# Antibody substitutions at the interface with ZapA

The target is cell division protein ZapA from the FCB group: MTGSAQQADVEIFGKTYTLVSDRSSDYAREVAEEVTQRMERIAAEKNLADTTKIAMMVAMEIADELMRTRQAGQDRLDATETAGERLKTTIREADG

The starting antibody Fv, numbered sequentially along each chain: VH: QITLKESGPTLVKPTQTLTLTCTFSGFSLSTSGISASWIRQPPGKALEWLASITHHDTKFNNPSLKSRLTVTKDTSKNQVVLTMTNMDPVDTATYYCARVLLYDDGELVFDIWGQGTLVTVSS VL: DIQMTQSPSSLSTSVGDRVTITCRASQDIDDKLAWYQQKPGKAPKLLIYAADNLESGVASRFSGSGSGTDFTFTISSLQPEDVATYFCQQHFEIVRTFGQGTKLEIK

Folding the sequences together gives this model.
Amino acid sequence: MTGSAQQADVEIFGKTYTLVSDRSSDYAREVAEEVTQRMERIAAEKNLADTTKIAMMVAMEIADELMRTRQAGQDRLDATETAGERLKTTIREADG
Amino acid sequence: QITLKESGPTLVKPTQTLTLTCTFSGFSLSTSGISASWIRQPPGKALEWLASITHHDTKFNNPSLKSRLTVTKDTSKNQVVLTMTNMDPVDTATYYCARVLLYDDGELVFDIWGQGTLVTVSS
Amino acid sequence: DIQMTQSPSSLSTSVGDRVTITCRASQDIDDKLAWYQQKPGKAPKLLIYAADNLESGVASRFSGSGSGTDFTFTISSLQPEDVATYFCQQHFEIVRTFGQGTKLEIK
């Protein structure tokens, strides 16, 4: 049985939410703090007080970072596979 | 009960630096988002927003006064401090601090203001 | 900066009368307009935000309407305690701007 779900109260941009997850409450607060910091920065950069627009811009920013991180991970996997094929080729030639 | 109180000098000479402190009671400045603002009202004129500060010390300054304004926060004292350099008689105004609250529908408004402090700039 | 223009600058009327004050923004601000009441020597008090949302604890005789650039504040039946200056404020941008105010008096 996985660990029991944990309940945490977090603040995001001045509003409190109750979250339930299998992650620690400290982790949940850390994630909430990251979102808040991005919202504050975007509000300043765009001179916006419309929190819906601010939140959407943060969501786009995080999604873009996620997609770039996924691509970097795939590129490392592809490079590892290529290195493995080179090693196999090298071993065959030395044996031969 | 939530209250805000402005404190600082009431008379400042031209060219001097003004420092005003806003003390919050009944509300913690450690709350996330935009937490506090400074607004002034010259006699007989419209209110003018000066500066705001957030939980993470992100600062918003009125562009027309940006180089003159510094806003800082001390969450352990529940205080926000405005510093305004090179004061001039035209800066004579009542200075207010205000709480910025994020409402359930996502609006950021000044819901609670301090009583204000009149600052006169005169030689 | 978004300029806020209020009309009229002053108004004198009788208890029980309907009061209408207007505010015009220099650009489209959606519904992001607040109305404040300020009595002499007192801090401003928020009455209405987002054009038509009544702040908690504010009397129902106060109302607001509008969107875009043209906004209206209404007191349905003026009471003696409503003598004050009223002003609008856009909350569309972080750089907040205010109308010059309307001084309301009773005849």

All structures and binding changes described here are computed predictions, and none has been checked by measurement.

## Round 1: heavy-chain H56S

Heavy-chain H56, in CDR-H2, lies along a target helix, touching E33, T36, Q37 and E40 and hydrogen-bonding to both glutamates. After H56S, the binder is predicted to bind about as before.

Serine keeps only the bond to target E40, which suggests that the ring's other contacts are worth little. The starting design remains the incumbent.

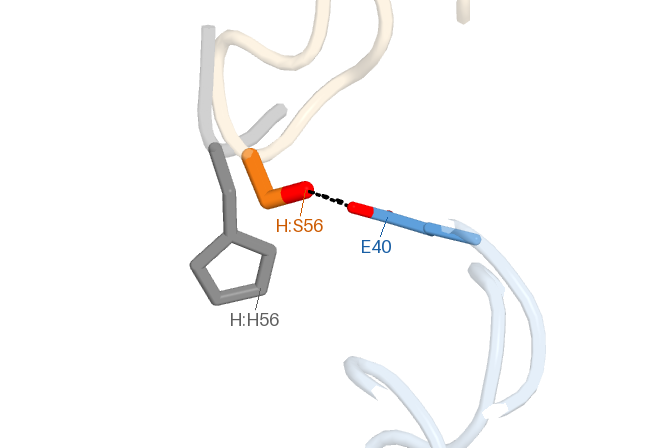
Heavy-chain H56S beside target E40, with the old binder laid onto the new pose, the old side chain gray, the new one orange and the target blue. Throughout, dashed lines are the polar contacts of just the one model drawn; the text follows the consensus of the predictions, so the two can differ.

## Round 2: heavy-chain G106N

In CDR-H3, heavy-chain G106 hydrogen-bonds through its backbone to target T51. Given G106N, predicted binding drops.

The variant cannot be placed reliably on the target, so its contacts are unknown. The loop may need glycine's small size or backbone freedom to approach T51. Glycine stays.

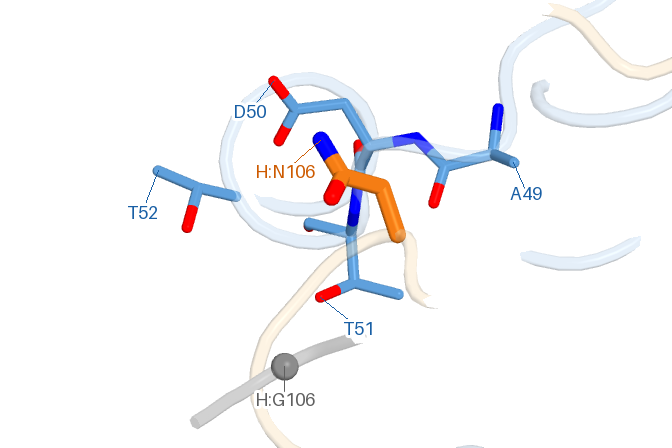
Heavy-chain G106N laid onto the earlier design's pose, near target A49, D50, T51 and T52.

## Round 3: heavy-chain T54N

Heavy-chain T54, in CDR-H2, rests against target E40 and hydrogen-bonds to it. The T54N variant's modelled grip is tighter than before, and it becomes the incumbent.

Asparagine keeps the bond without the packing, and contacts shift elsewhere. Heavy-chain S32 gains a hydrogen bond to target E11, while target G14 gains a backbone pairing with heavy-chain G33 and contact with heavy-chain L102. Heavy-chain H56 lets go of target E33 and T36. The benefit may therefore come from the heavy chain settling toward the target's E11–G14 segment.

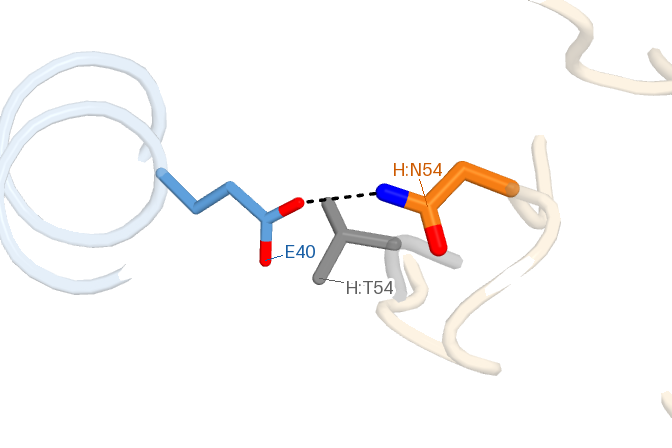
Heavy-chain T54N beside target E40.

## Round 4: light-chain I94D

Light-chain I94, in CDR-L3, nestles against target A43, N47 and L48, with its backbone bonded to N47. The predicted interaction between the target and the I94D variant suffers badly.

No dependable pose emerges. A carboxylate is costly to strip of water and probably makes a poor replacement for this nonpolar packing. The incumbent keeps isoleucine.

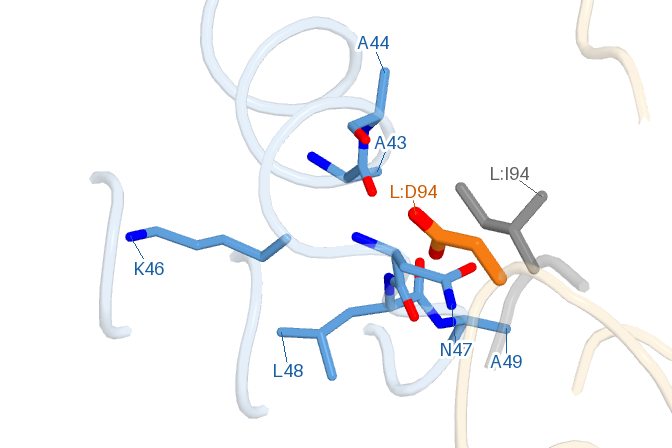
Light-chain I94D laid onto the earlier design's pose, among target A43, A44, K46, N47, L48 and A49.

## Round 5: light-chain H91F

Light-chain H91, also in CDR-L3, only grazes target A49. After H91F, the binder is expected to bind far more loosely.

The variant's placement is uncertain, and so slight an original contact does not explain the loss. Histidine's polar ring may help organize the antibody's own loops in a way phenylalanine cannot. It is retained.

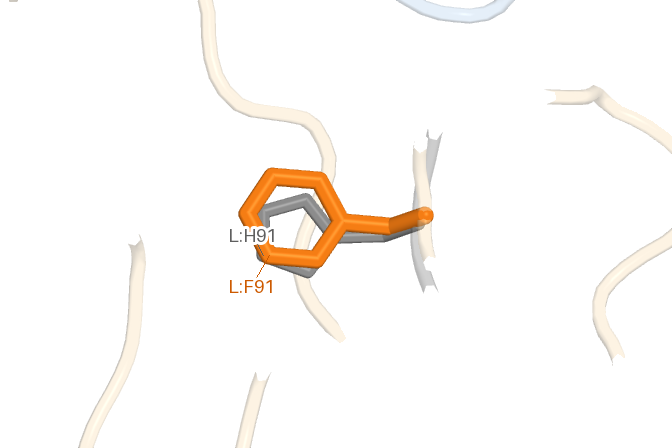
Light-chain H91F, with no target residue close enough to be drawn.

## Round 6: light-chain V95S

Light-chain V95 of CDR-L3 touches target N47 and bonds to it through the backbone. With V95S, computed binding stays roughly level.

Serine preserves the backbone bond and trades packing for a side-chain hydrogen bond to N47. Meanwhile, heavy-chain N54 and T58 lose their bonds to target E40. These changes may offset one another, or each may matter little. Valine stays.

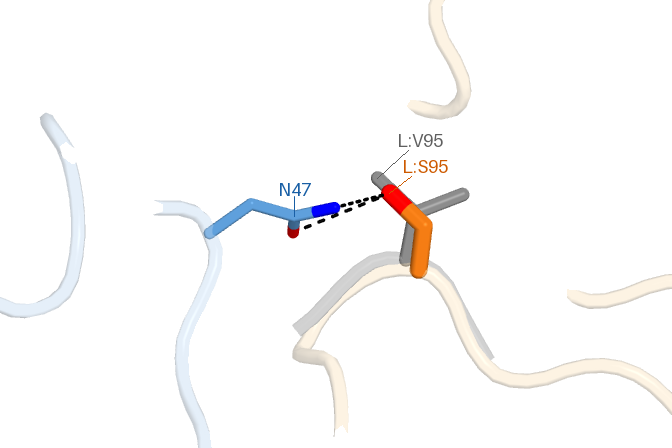
Light-chain V95S beside target N47.

## Round 7: heavy-chain L108H

Heavy-chain L108, in CDR-H3, leans on target A49 and T51. The L108H variant's predicted grip is much looser than before.

There is no trustworthy pose to inspect. Leucine plausibly suits the methyl groups of alanine and threonine far better than a flat, polar imidazole does. The substitution is dropped.

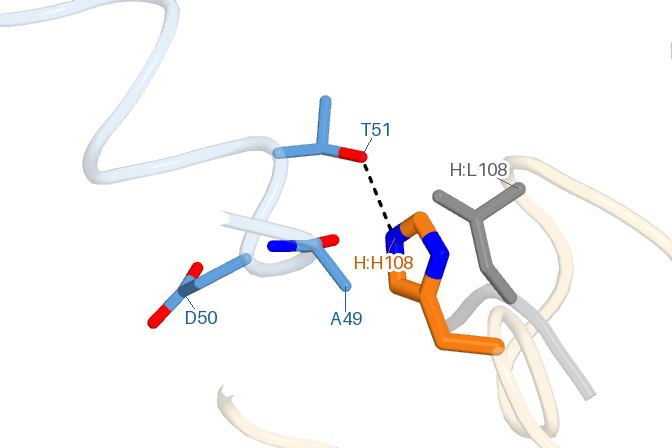
Heavy-chain L108H near target A49, D50 and T51.

## Round 8: light-chain F92L

In the incumbent's CDR-L3, light-chain F92 lies against target L48 and K53 and pairs backbone to backbone with A49. The modelled interaction benefits from F92L, which is carried forward alongside heavy-chain T54N.

Leucine keeps the backbone pairing and contacts target D50 instead. A smaller, more flexible side chain may fit this target loop more comfortably. The contacts alone do not settle the matter, particularly as heavy-chain G33 loses its bond to target G14.

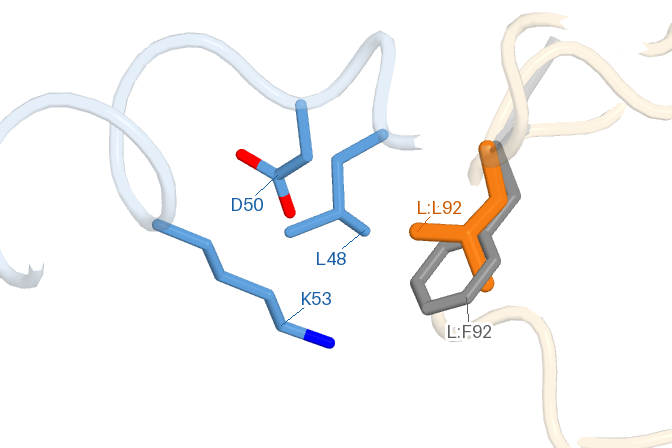
Light-chain F92L with target L48, D50 and K53.

## Round 9: heavy-chain D104R

Heavy-chain D104, in CDR-H3, bonds through its backbone to target K15, with which it also forms a salt bridge in the starting design. After D104R, the binder is predicted to bind more loosely.

The backbone bond survives, but heavy-chain S32 loses a bond to the backbone of target G14. A short acidic side chain probably suits the neighborhood of a lysine better than a long positive one. Aspartate stays.

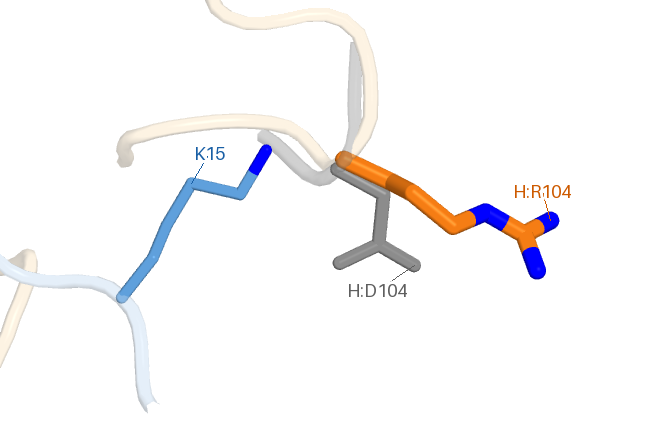
Heavy-chain D104R beside target K15.

## Round 10: heavy-chain H56R

By now, heavy-chain H56 makes just one contact, a hydrogen bond to target E40. Given H56R, predicted binding rises, and this variant takes over as the incumbent.

Arginine forms salt bridges with target E33 and E40 and lies against T36 and E40. Heavy-chain T58 also gains packing against target E40. The two glutamates sit about two turns apart on the same helical face, and arginine's length and positive charge likely let it engage both.

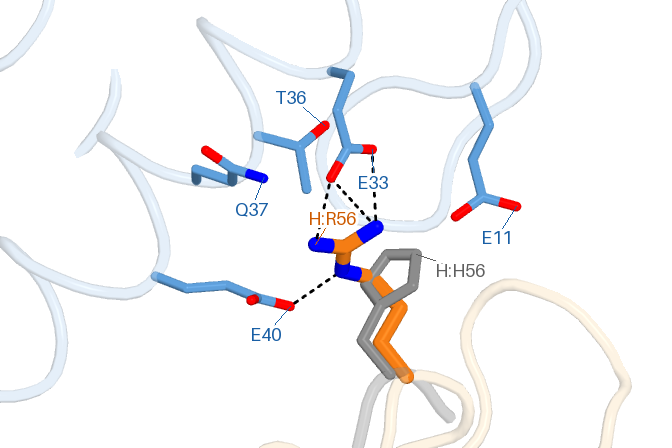
Heavy-chain H56R with target E11, E33, T36, Q37 and E40.

## Round 11: heavy-chain R56N

Asparagine now replaces heavy-chain R56, which spans target E33 and E40 and touches T36. The R56N variant's computed grip is looser than the incumbent's.

Only a hydrogen bond to target E40 remains, as with serine earlier. This supports the idea that arginine's advantage lies in reach and charge, and R56 is kept.

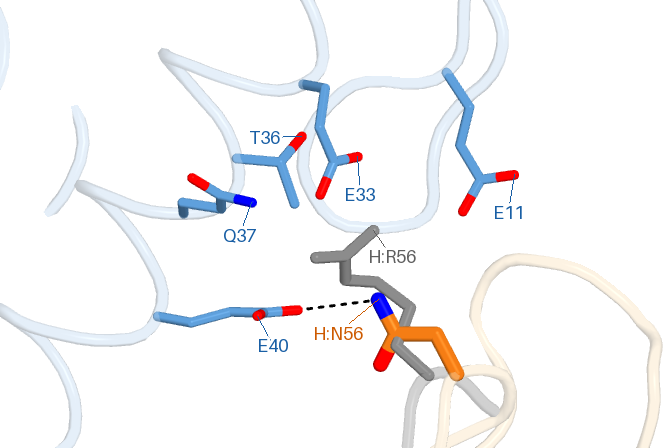
Heavy-chain R56N with target E11, E33, T36, Q37 and E40.

## Round 12: heavy-chain L102H

Heavy-chain L102, in CDR-H3, sits against target G14 and K15. The interaction with the L102H variant is predicted to suffer severely.

Histidine finds no stable contact with the target, and the losses spread. Heavy-chain D104 releases target K15, heavy-chain L108 leaves target T51, and light-chain L92 leaves target D50. Leucine's nonpolar packing appears to seat CDR-H3 and steady the surrounding interface, and the incumbent is unchanged.

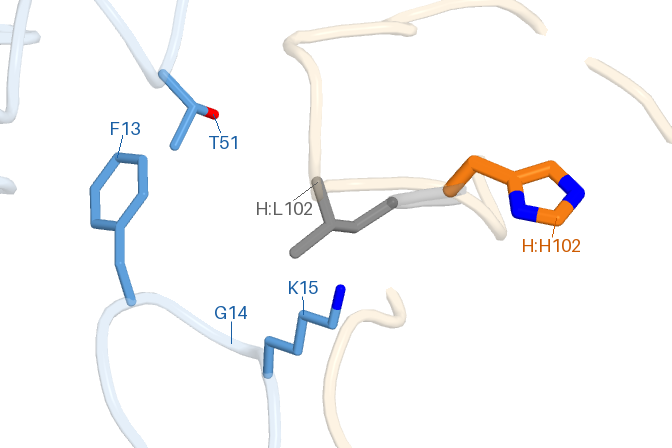
Heavy-chain L102H near target F13, G14, K15 and T51.

## Round 13: light-chain L92I

Light-chain L92 pairs with the backbone of target A49 and touches target D50. After L92I, the binder is expected to bind much as before.

Isoleucine retains the backbone bond but gives up D50, so that packing is unlikely to explain leucine's advantage over phenylalanine. A medium-sized aliphatic side chain seems sufficient. Leucine stays.

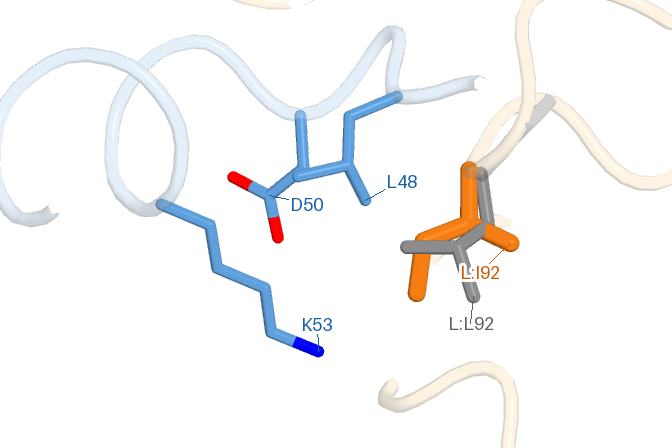
Light-chain L92I with target L48, D50 and K53.

## Round 14: heavy-chain D104I

Heavy-chain D104, still holding target K15 through its backbone, is changed to isoleucine. With D104I, modelled binding drops sharply.

The backbone bond persists, and light-chain K32 even gains contact with target D50, so the contacts do not account for the drop. Nor can charge repulsion be the whole story at this position, since isoleucine is neutral. Aspartate may offer both attraction to K15 and a loop shape that a greasy, β-branched residue disfavors. It is kept again.

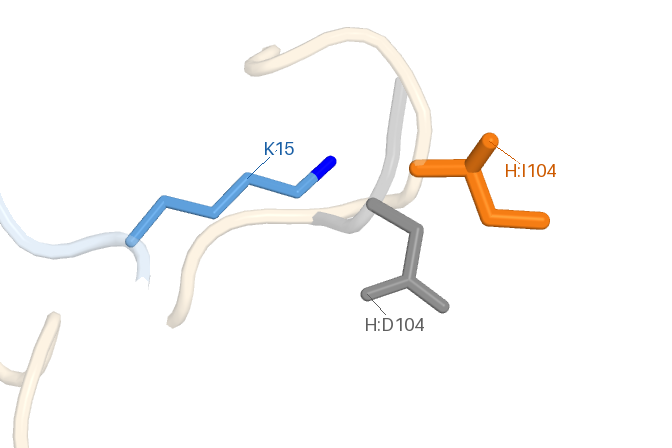
Heavy-chain D104I beside target K15.

## Round 15: light-chain D30G

Light-chain D30, in CDR-L1, forms a salt bridge with target K53 but also sits near the like charge of target D50. The D30G variant's predicted grip is not appreciably tighter or looser.

Glycine makes no lasting target contact, while light-chain K32 comes to rest on target D50. Removing an attraction and a repulsion together plausibly leaves little net change. The incumbent stands.

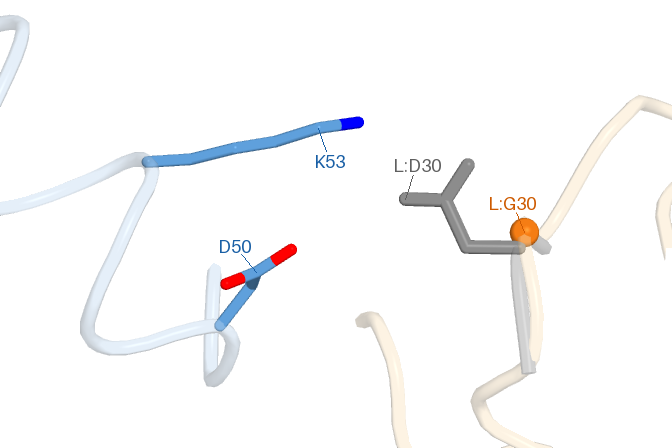
Light-chain D30G near target D50 and K53.

## Round 16: heavy-chain S32F

Heavy-chain S32, in CDR-H1, hydrogen-bonds to target E11. The computed interaction between the target and the S32F variant suffers.

Phenylalanine presses against target E11 and G14 but cannot donate the hydrogen bond. Covering a carboxylate while removing its partner probably costs more than the packing returns. Serine is retained.

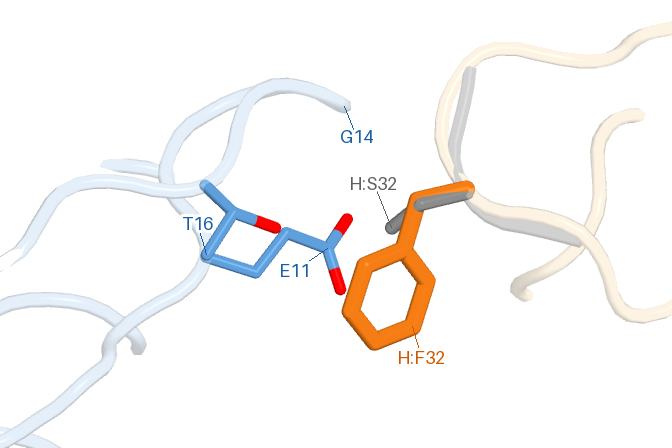
Heavy-chain S32F with target E11, G14 and T16.

## Round 17: light-chain V95L

Light-chain V95 still meets target N47 with both its side chain and a backbone hydrogen bond. After V95L, the binder is predicted to bind about as before.

Leucine loses the packing and keeps the bond. Valine, serine and leucine all share that backbone interaction, suggesting that it matters more than the side chain. The incumbent keeps valine.

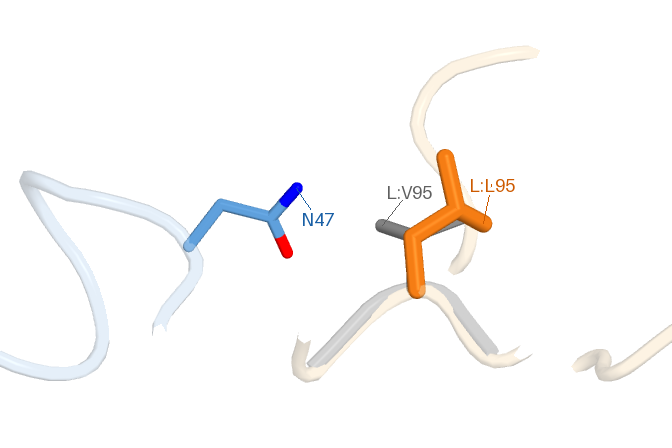
Light-chain V95L beside target N47.

## The resulting design and what ZapA favors

The best design of the series is: VH: QITLKESGPTLVKPTQTLTLTCTFSGFSLSTSGISASWIRQPPGKALEWLASINHRDTKFNNPSLKSRLTVTKDTSKNQVVLTMTNMDPVDTATYYCARVLLYDDGELVFDIWGQGTLVTVSS VL: DIQMTQSPSSLSTSVGDRVTITCRASQDIDDKLAWYQQKPGKAPKLLIYAADNLESGVASRFSGSGSGTDFTFTISSLQPEDVATYFCQQHLEIVRTFGQGTKLEIK

It carries heavy-chain T54N and H56R with light-chain F92L. Its predicted binding is far better than the starting design's, although the interface is modelled with only moderate confidence.

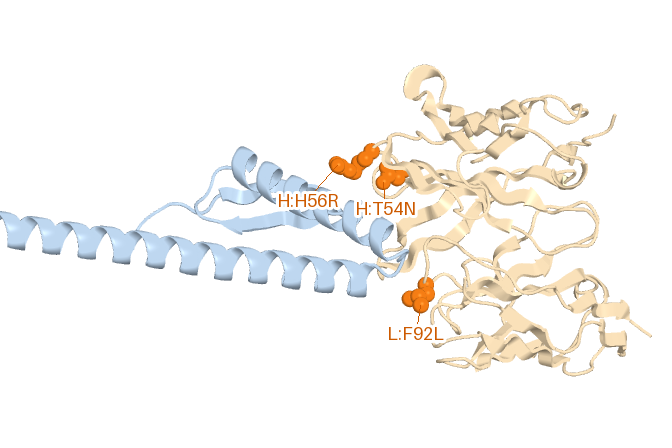
The whole final complex, with the target pale blue, the binder pale orange and side chains that differ from the start as orange spheres.

Against the target's acidic helix, the predictions favor arginine at heavy-chain 56 to reach both E33 and E40, with asparagine at heavy-chain 54 beside it. Facing target E11, they prefer a small hydrogen-bond donor at heavy-chain 32 to an aromatic ring.

The target's G14–K15 and A43–T51 stretches appear to want aliphatic anchors: heavy-chain L102 on the former, and heavy-chain L108 and light-chain I94 on the latter. At light-chain 92, leucine is favored over phenylalanine, and isoleucine does about as well. Light-chain 95 tolerates the side chains tried, each retaining the backbone bond to target N47, and light-chain 30 can shed its charge.

The predictions argue against putting polar or charged residues in place of the three anchors. They also favor keeping heavy-chain G106, heavy-chain D104 and light-chain H91, whose modest contacts with the target understate the predicted cost of replacing them.